Researcher: The target is a spore coat protein from Pseudomonas, possibly just one domain of it, and the binder is a nanobody.

Target sequence: MTMNSAINLSNQLFFEADQLSAQAYALLSEQPVTTQILQRFSEMKKQADEIHRQARQEWLRTKDKIPNR

Starting nanobody: DVQLVESGGGLVQPGGSLRLSCAASGFTLSTNNMGWFRQAPGKEREFIGAITWILGSAYYADSEQGRFTISRDNSKNTLYLQMNSLRPEDTAVYYCAKRKNPSVIIVRGGDADYWGQGTLVTVSS

Structure prediction before any mutation:
Amino acid sequence: MTMNSAINLSNQLFFEADQLSAQAYALLSEQPVTTQILQRFSEMKKQADEIHRQARQEWLRTKDKIPNR
Amino acid sequence: DVQLVESGGGLVQPGGSLRLSCAASGFTLSTNNMGWFRQAPGKEREFIGAITWILGSAYYADSEQGRFTISRDNSKNTLYLQMNSLRPEDTAVYYCAKRKNPSVIIVRGGDADYWGQGTLVTVSS
Repeated sequence: MTMNSAINLSNQLFFEADQLSAQAYALLSEQPVTTQILQRFSEMKKQADEIHRQARQEWLRTKDKIPNR
Repeated sequence: DVQLVESGGGLVQPGGSLRLSCAASGFTLSTNNMGWFRQAPGKEREFIGAITWILGSAYYADSEQGRFTISRDNSKNTLYLQMNSLRPEDTAVYYCAKRKNPSVIIVRGGDADYWGQGTLVTVSS
């Protein structure tokens, strides 16, 4: 069965999105919170959101190709 | 001007290893998402894996996980693909790719905007 192989990419992407989001919020605990920190936070959150969207798309694509139980 | 130049391809025996390089110019790898693809003769271009620029962590197509490792050296502005336990079905032209928008990741060929010329890997007895 190839189910685990297909889910592995989506799981990798969900993990990446979670890690990047956590690191983005960690930036906001730096003092002082500068304009450069806020810009980097925004960039990191934008990328985390995109990775999460791609993870969902990968999950949906592989779920459709696996016999349903 | 963005340029990507792959190198390190060649003839290798089954079970062998090869490291491909992708030298980048016109941008810095430290702020760009990068990916590796390959195209075997008569087949569609296939996603291998990619690296996110902020974390520098790699993710892979399910079929390639475990044998291939993507890394980068920001000081040399170079992306790498380490290929181990090579099989004849790995014979292909290997491409590195970049997306124009650095906030968007690469998970398939349509996501990439810039491509290198490719480097041929032949795995044969």

What is the site like?

Modeller: It is mostly helical, mixing leucines, isoleucines and methionine with glutamines and glutamates. All structures and binding changes here are computed from modelled interfaces, not measured. Numbering runs sequentially along each chain, without an antibody scheme, and substitutions are always in the binder.

Researcher: What is the expected effect of glutamate in place of Asn33, leucine in place of Pro102 and alanine in place of Val104?

Modeller: They are expected to diminish binding. Neither the starting nanobody nor this CDR1 and CDR3 variant docks reliably, so contacts cannot say why. The start remains the template, meaning the best design so far, on which each variant is built.

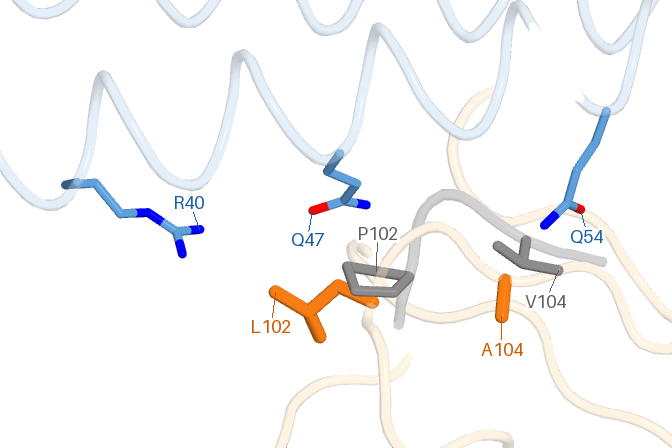
Leucine in place of Pro102 and alanine in place of Val104, overlaid near target Arg40, Gln47 and Gln54, with old side chains gray, new ones orange and target residues blue. Here and below, any dashes link polar atoms that lie close in one sampled model; only those that persist from model to model count as bonds in the text.

Researcher: Is it favourable to have leucine in place of Met34, arginine in place of Ile54 and serine in place of Arg108?

Modeller: No, the prediction is unfavourable. Alongside a conservative CDR1 change, CDR2 gains a positive charge and CDR3 loses one, but there is still no dependable pose to interpret.

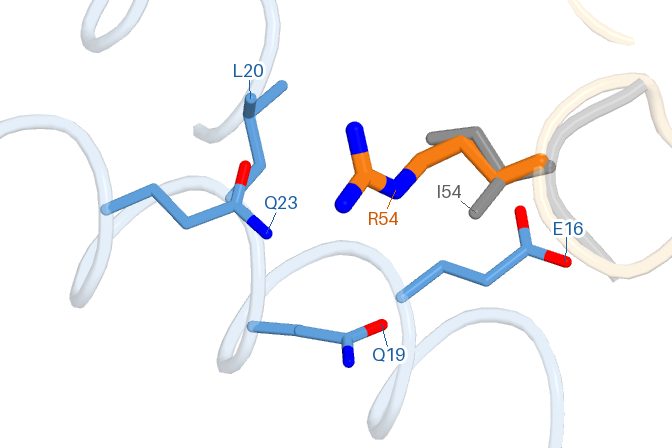
Arginine in place of Ile54, overlaid near target Glu16, Gln19, Leu20 and Gln23.

Researcher: Do tryptophan in place of Tyr59, arginine in place of Ser103 and tyrosine in place of Arg108 impair binding?

Modeller: Yes, predicted binding is impaired. CDR2 gets a larger ring and a charge moves along CDR3, with the placement too uncertain to explain the loss.

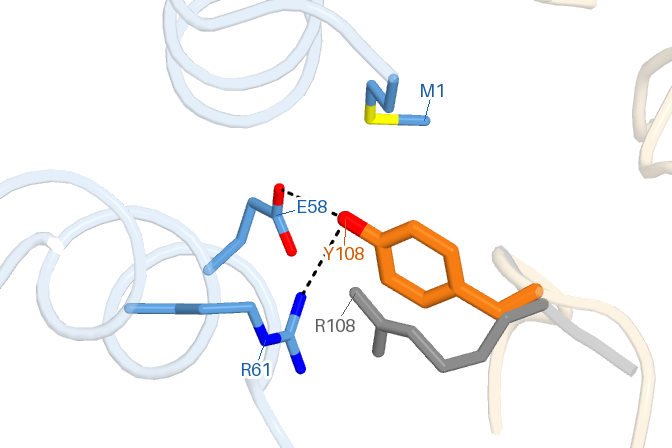
Tyrosine in place of Arg108, overlaid near target Met1, Glu58 and Arg61.

Researcher: Do leucine in place of Trp53 and glutamine in place of Val107 undermine the template?

Modeller: No, the variant roughly keeps pace in the predictions. These CDR2 and CDR3 substitutions leave the pose unresolved and are not kept.

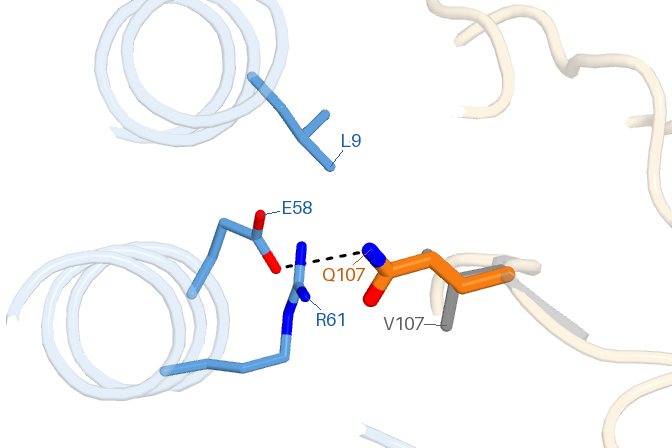
Glutamine in place of Val107, overlaid near target Leu9, Glu58 and Arg61.

Researcher: Do aspartate in place of Thr31 and alanine in place of Val104 do anything to binding?

Modeller: Yes, they strengthen predicted binding, and this becomes the template. A credible pose emerges, although neither Asp31 in CDR1 nor Ala104 in CDR3 steadily touches the target. The benefit may be indirect, and neither can take sole credit.

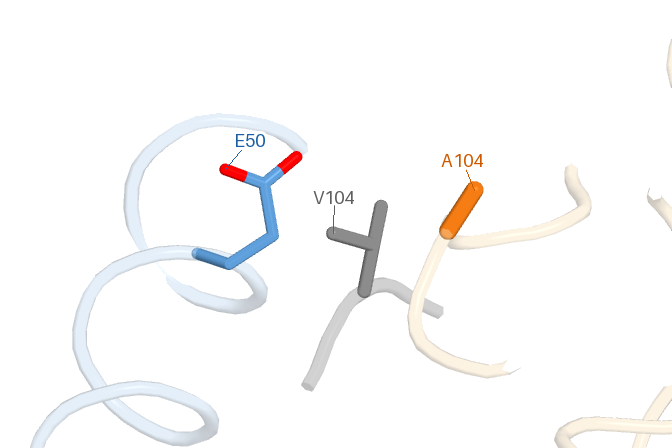
Alanine in place of Val104, near target Glu50.

Researcher: What should I expect from asparagine in place of Thr52, asparagine in place of Ser103 and valine in place of Ile105?

Modeller: They are expected to enhance binding, and all three enter the template. In CDR2, Thr52 only grazes target Glu16 and Ile51, whereas Asn52 hydrogen-bonds to target Gln47, a natural pairing of amides. In CDR3, Val105 keeps isoleucine's contacts with target Ile51 and Gln54 and adds target Glu50, while residue 103 still just brushes target Gln47. Binder Leu55 also settles against target Glu16, Gln19 and Gln23, though binder Ile54 leaves target Gln47.

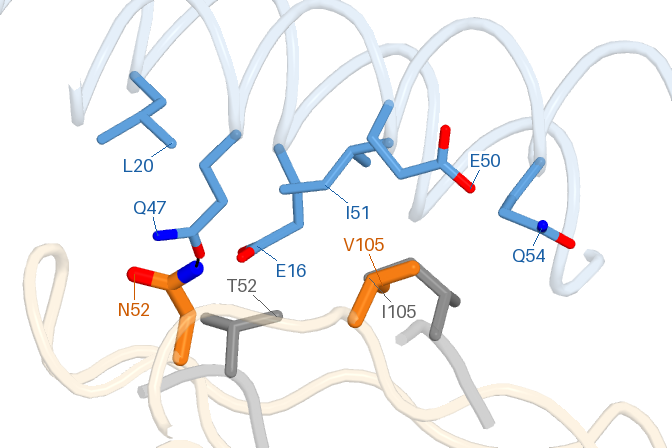
Valine in place of Ile105 and asparagine in place of Thr52, near target Glu16, Gln47, Glu50, Ile51 and Gln54.

Researcher: Are serine in place of Asn33, threonine in place of Asn52 and isoleucine in place of Asn103 favourable?

Modeller: No, they are predicted to be highly unfavourable. Binder Asn33 and Asn52 both hydrogen-bond to target Gln47, and their shorter replacements lose those bonds. Binder Tyr59 also loses contact with target Glu16. Binder Ile103 now lies against target Lys46 and Gln47, and binder Trp53 against the latter, but that packing apparently cannot replace the polar partners.

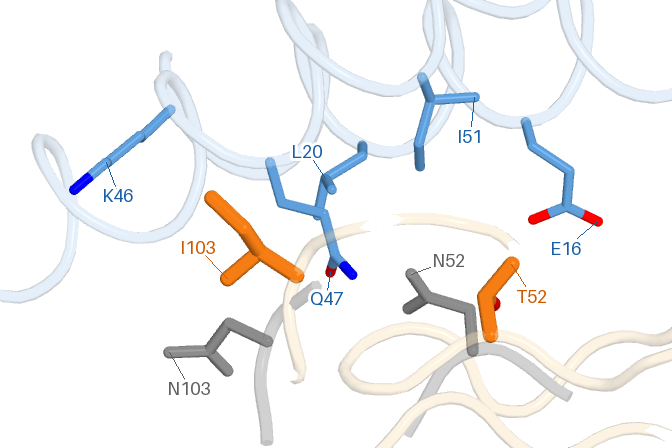
Isoleucine in place of Asn103 and threonine in place of Asn52, near target Glu16, Lys46 and Gln47.

Researcher: Is binding impaired by threonine in place of Asn52 with valine in place of Ala104?

Modeller: Yes, severely, in the model. Thr52 hydrogen-bonds to target Glu16 instead of target Gln47, and Val104 skims target Gln54 where alanine has no steady contact. Despite some gains elsewhere, binder Leu55, Tyr59 and Val107 each lose packing. Both variants restoring Thr52 fare badly, which suggests that asparagine's bond matters, though neither isolates it.

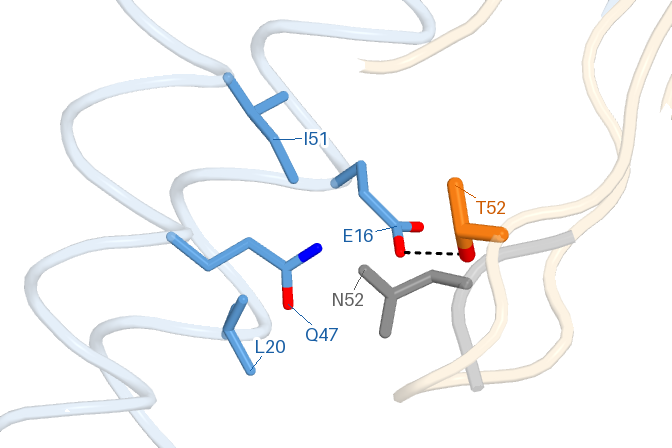
Threonine in place of Asn52, near target Glu16, Leu20, Gln47 and Ile51.

Researcher: Do glutamine in place of Asn33, histidine in place of Leu55 and serine in place of Arg108 undermine what the template does well?

Modeller: Yes, predicted binding falls sharply, and no reliable pose remains. In the template, Asn33 bonds to target Gln47, Leu55 rests on the helix around target Leu20, and Arg108 hydrogen-bonds to target Gln54 and forms a salt bridge with target Glu58. Disturbing any of these could be responsible.

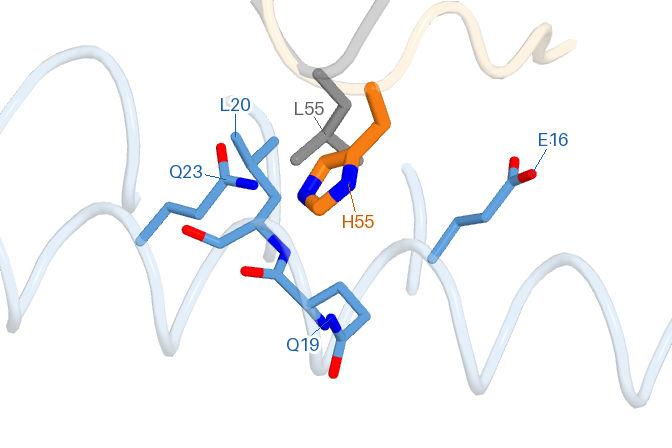
Histidine in place of Leu55, near target Glu16, Gln19, Leu20 and Gln23.

Researcher: Does anything change with histidine in place of Leu55, tyrosine in place of Ser57 and threonine in place of Val105?

Modeller: Yes, computed binding weakens greatly and the docking becomes uncertain. Leu55 and Val105, nonpolar partners of target Leu20 and Ile51 respectively, turn more polar, while a bulky ring replaces the serine that bonds to target Glu16. Poorer packing and crowding are both plausible causes.

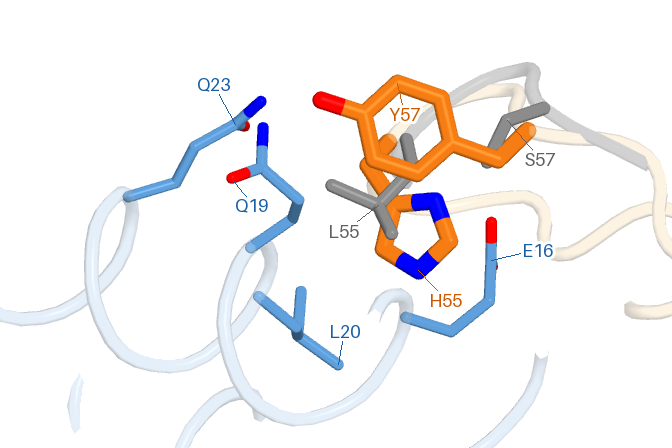
Histidine in place of Leu55 and tyrosine in place of Ser57, laid onto the template's pose near target Glu16, Gln19, Leu20 and Gln23.

Researcher: What is the expected effect of valine in place of Ser57 and valine in place of Ala58?

Modeller: They are expected to diminish binding greatly. Val57 touches target Glu16 but lacks serine's hydroxyl to bond with it, and Val58, like alanine, makes only glancing contact. CDR3 gains contacts, but binder Asn52 loses its bond to target Gln47, and binder Leu55 and Tyr59 come off target Glu16. Branched side chains may fit this stretch of CDR2 poorly.

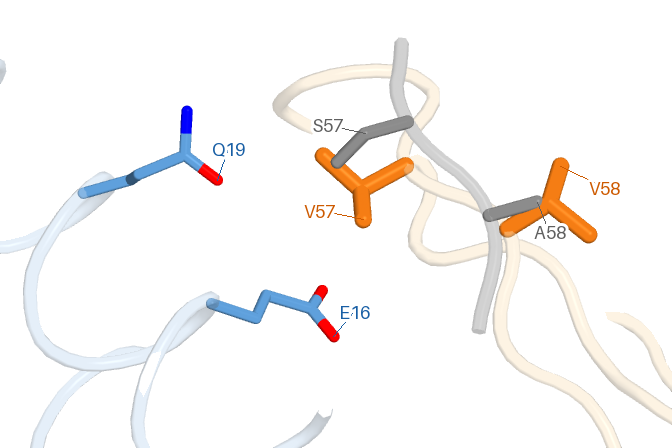
Valine in place of both Ser57 and Ala58, near target Glu16 and Gln19.

Researcher: Is glutamine in place of Asn52, with serine in place of Tyr59, a favourable change?

Modeller: No, it is modelled as very unfavourable, with no trustworthy pose. Binder Tyr59 covers target Leu9, Gln12, Leu13 and Glu16, a surface serine is probably too small to span. Glutamine keeps the amide of Asn52, but its extra length may misplace the bond to target Gln47.

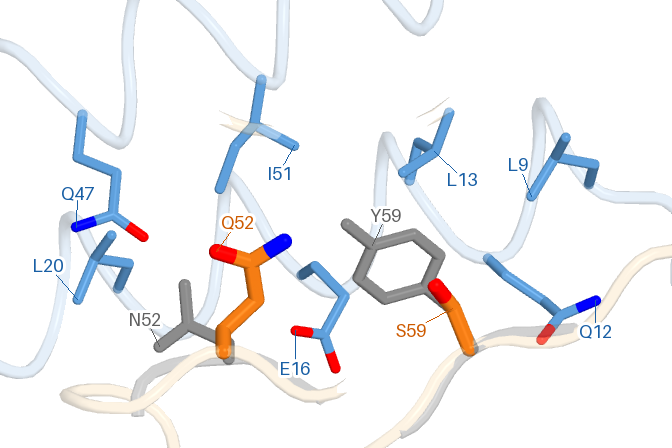
Serine in place of Tyr59 and glutamine in place of Asn52, laid onto the template's pose near target Leu9, Gln12, Leu13, Glu16 and Gln47.

Researcher: Do arginine in place of Ile54, proline in place of Val107 and asparagine in place of Arg108 impair binding?

Modeller: Yes, predicted binding is badly impaired and the placement becomes unclear. Ile54 sits on target Leu20 and Met44, a greasy patch unlikely to welcome a charge. Proline may distort CDR3 where Val107 meets target Leu13 and Gln54, and asparagine cannot reproduce arginine's salt bridge to target Glu58.

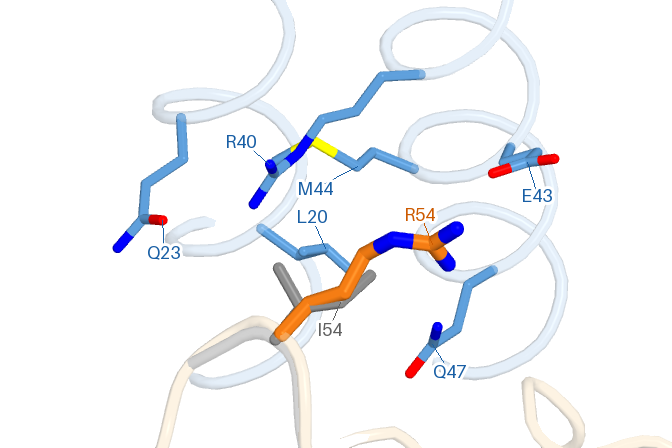
Arginine in place of Ile54, laid onto the template's pose near target Leu20, Arg40 and Met44.

Researcher: Do threonine in place of Asn33 and isoleucine in place of Val105 undermine the template?

Modeller: Yes, heavily, according to the prediction. Thr33 keeps the hydrogen bond to target Gln47, and Ile105 holds target Ile51 and Gln54 while trading target Glu50 for Leu13. In the binder's framework, Phe47 loses target Leu9, though Asp62 escapes the like charge of target Glu58. These modest shifts do not readily explain so large a drop.

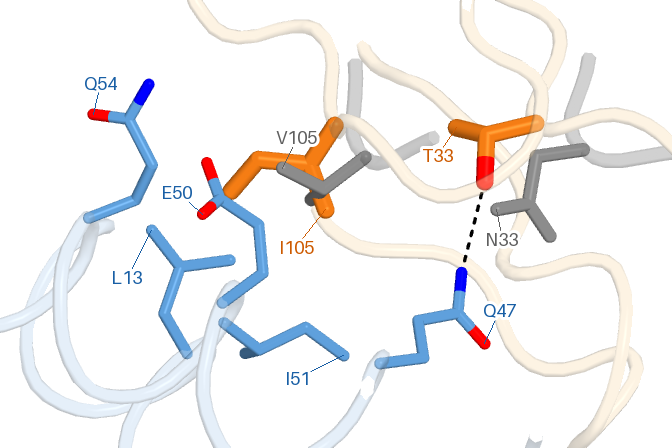
Isoleucine in place of Val105 and threonine in place of Asn33, near target Leu13, Gln47, Glu50, Ile51 and Gln54.

Researcher: Do alanine in place of Trp53, proline in place of Arg99 and asparagine in place of Ala104 affect binding at all?

Modeller: Yes, they strengthen modelled binding, and all three join the template. None of these positions steadily contacts the target before or after. Binder Arg108 is no longer near the like charge of target Arg61, while binder Val107 loses target Gln54. Less repulsion or altered loop shape might help, but the contacts do not settle it.

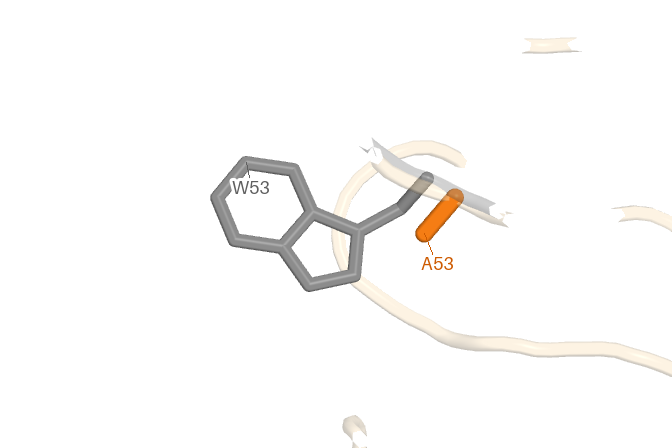
Alanine in place of Trp53, with no target residue close enough to draw.

Researcher: What is expected of threonine in place of Asn33, leucine in place of Ile54 and phenylalanine in place of Leu55?

Modeller: Binding is expected to diminish greatly, and the pose is no longer dependable. Asn33 only brushes target Gln47 in this template, whereas Ile54 and Leu55 both fit against target Leu20 and its neighbours. Their replacements are also hydrophobic, so shape may matter, although Thr33 could contribute.

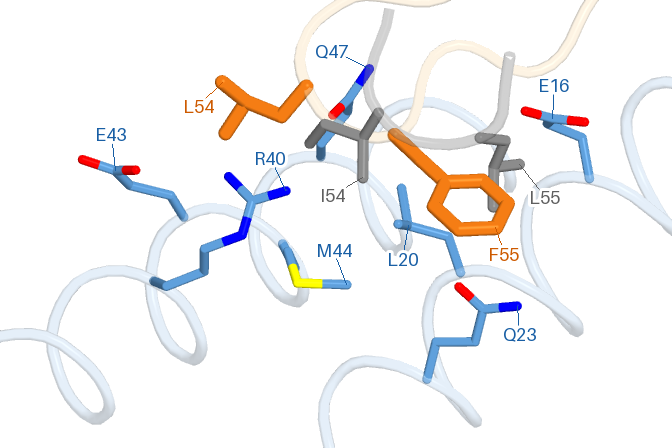
Phenylalanine in place of Leu55 and leucine in place of Ile54, near target Glu16, Leu20, Gln23 and Met44.

Researcher: Are isoleucine in place of Ser57 and phenylalanine in place of Tyr59 favourable?

Modeller: No, they are predicted to be strongly unfavourable. Phe59 retains tyrosine's packing, but Ile57 loses the hydrogen bond to target Glu16. The pose shifts: binder Asn52 picks up that glutamate, and binder Tyr60 and Asp62 lose their bonds to target Gln12 and Leu9. The missing serine hydroxyl is a plausible cause, though it is not tested alone.

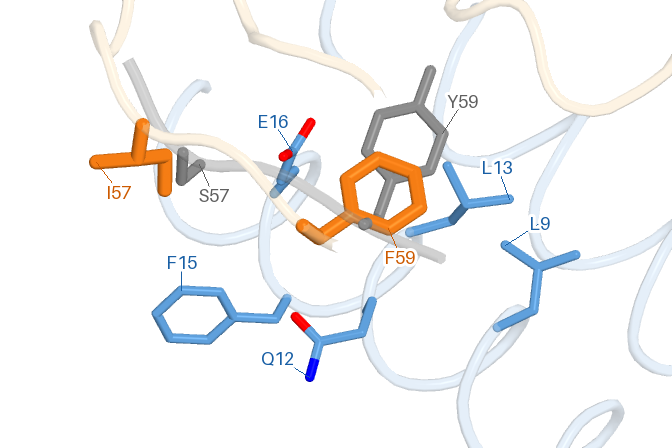
Phenylalanine in place of Tyr59 and isoleucine in place of Ser57, near target Leu9, Gln12, Leu13, Phe15 and Glu16.

Researcher: Which design is best overall?

Modeller: The template carrying Asp31, Asn52, Ala53, Pro99, Asn103, Asn104 and Val105. It is predicted to bind far better than the start, with moderate confidence in its interface.

Final sequence: DVQLVESGGGLVQPGGSLRLSCAASGFTLSDNNMGWFRQAPGKEREFIGAINAILGSAYYADSEQGRFTISRDNSKNTLYLQMNSLRPEDTAVYYCAKPKNPNNVIVRGGDADYWGQGTLVTVSS

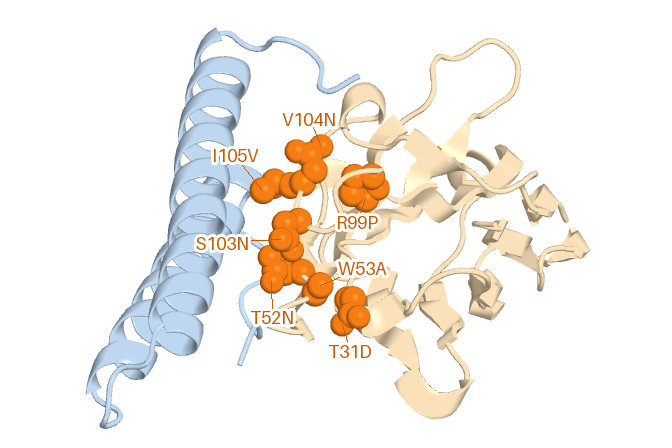
The final complex, with the target pale blue, the binder pale orange and side chains that differ from the start as orange spheres.

Researcher: What does this target want from a binder?

Modeller: The predictions favour closely fitted nonpolar packing alongside specific hydrogen bonds. Binder Ile54 and Leu55 supply aliphatic side chains around target Leu20, and binder Tyr59 lays a ring across target Leu9 and Leu13. Compact valines at binder 105 and 107 meet target Ile51 and Leu13, respectively. The polar partners are binder Asn52 and Asn103 for target Gln47, the small hydroxyl of binder Ser57 for target Glu16, and binder Arg108 for target Gln54. The binder's framework residues Phe47, Tyr60, Asp62 and Gln65 hold the target between Ile7 and Gln12.

The predictions disfavour variants with threonine or glutamine at binder 52, charged or reshaped side chains at 54 and 55, bulk at 57, no ring at 59, or replacements for Val105 and Arg108. Because the substitutions come in groups, each of these preferences remains an inference.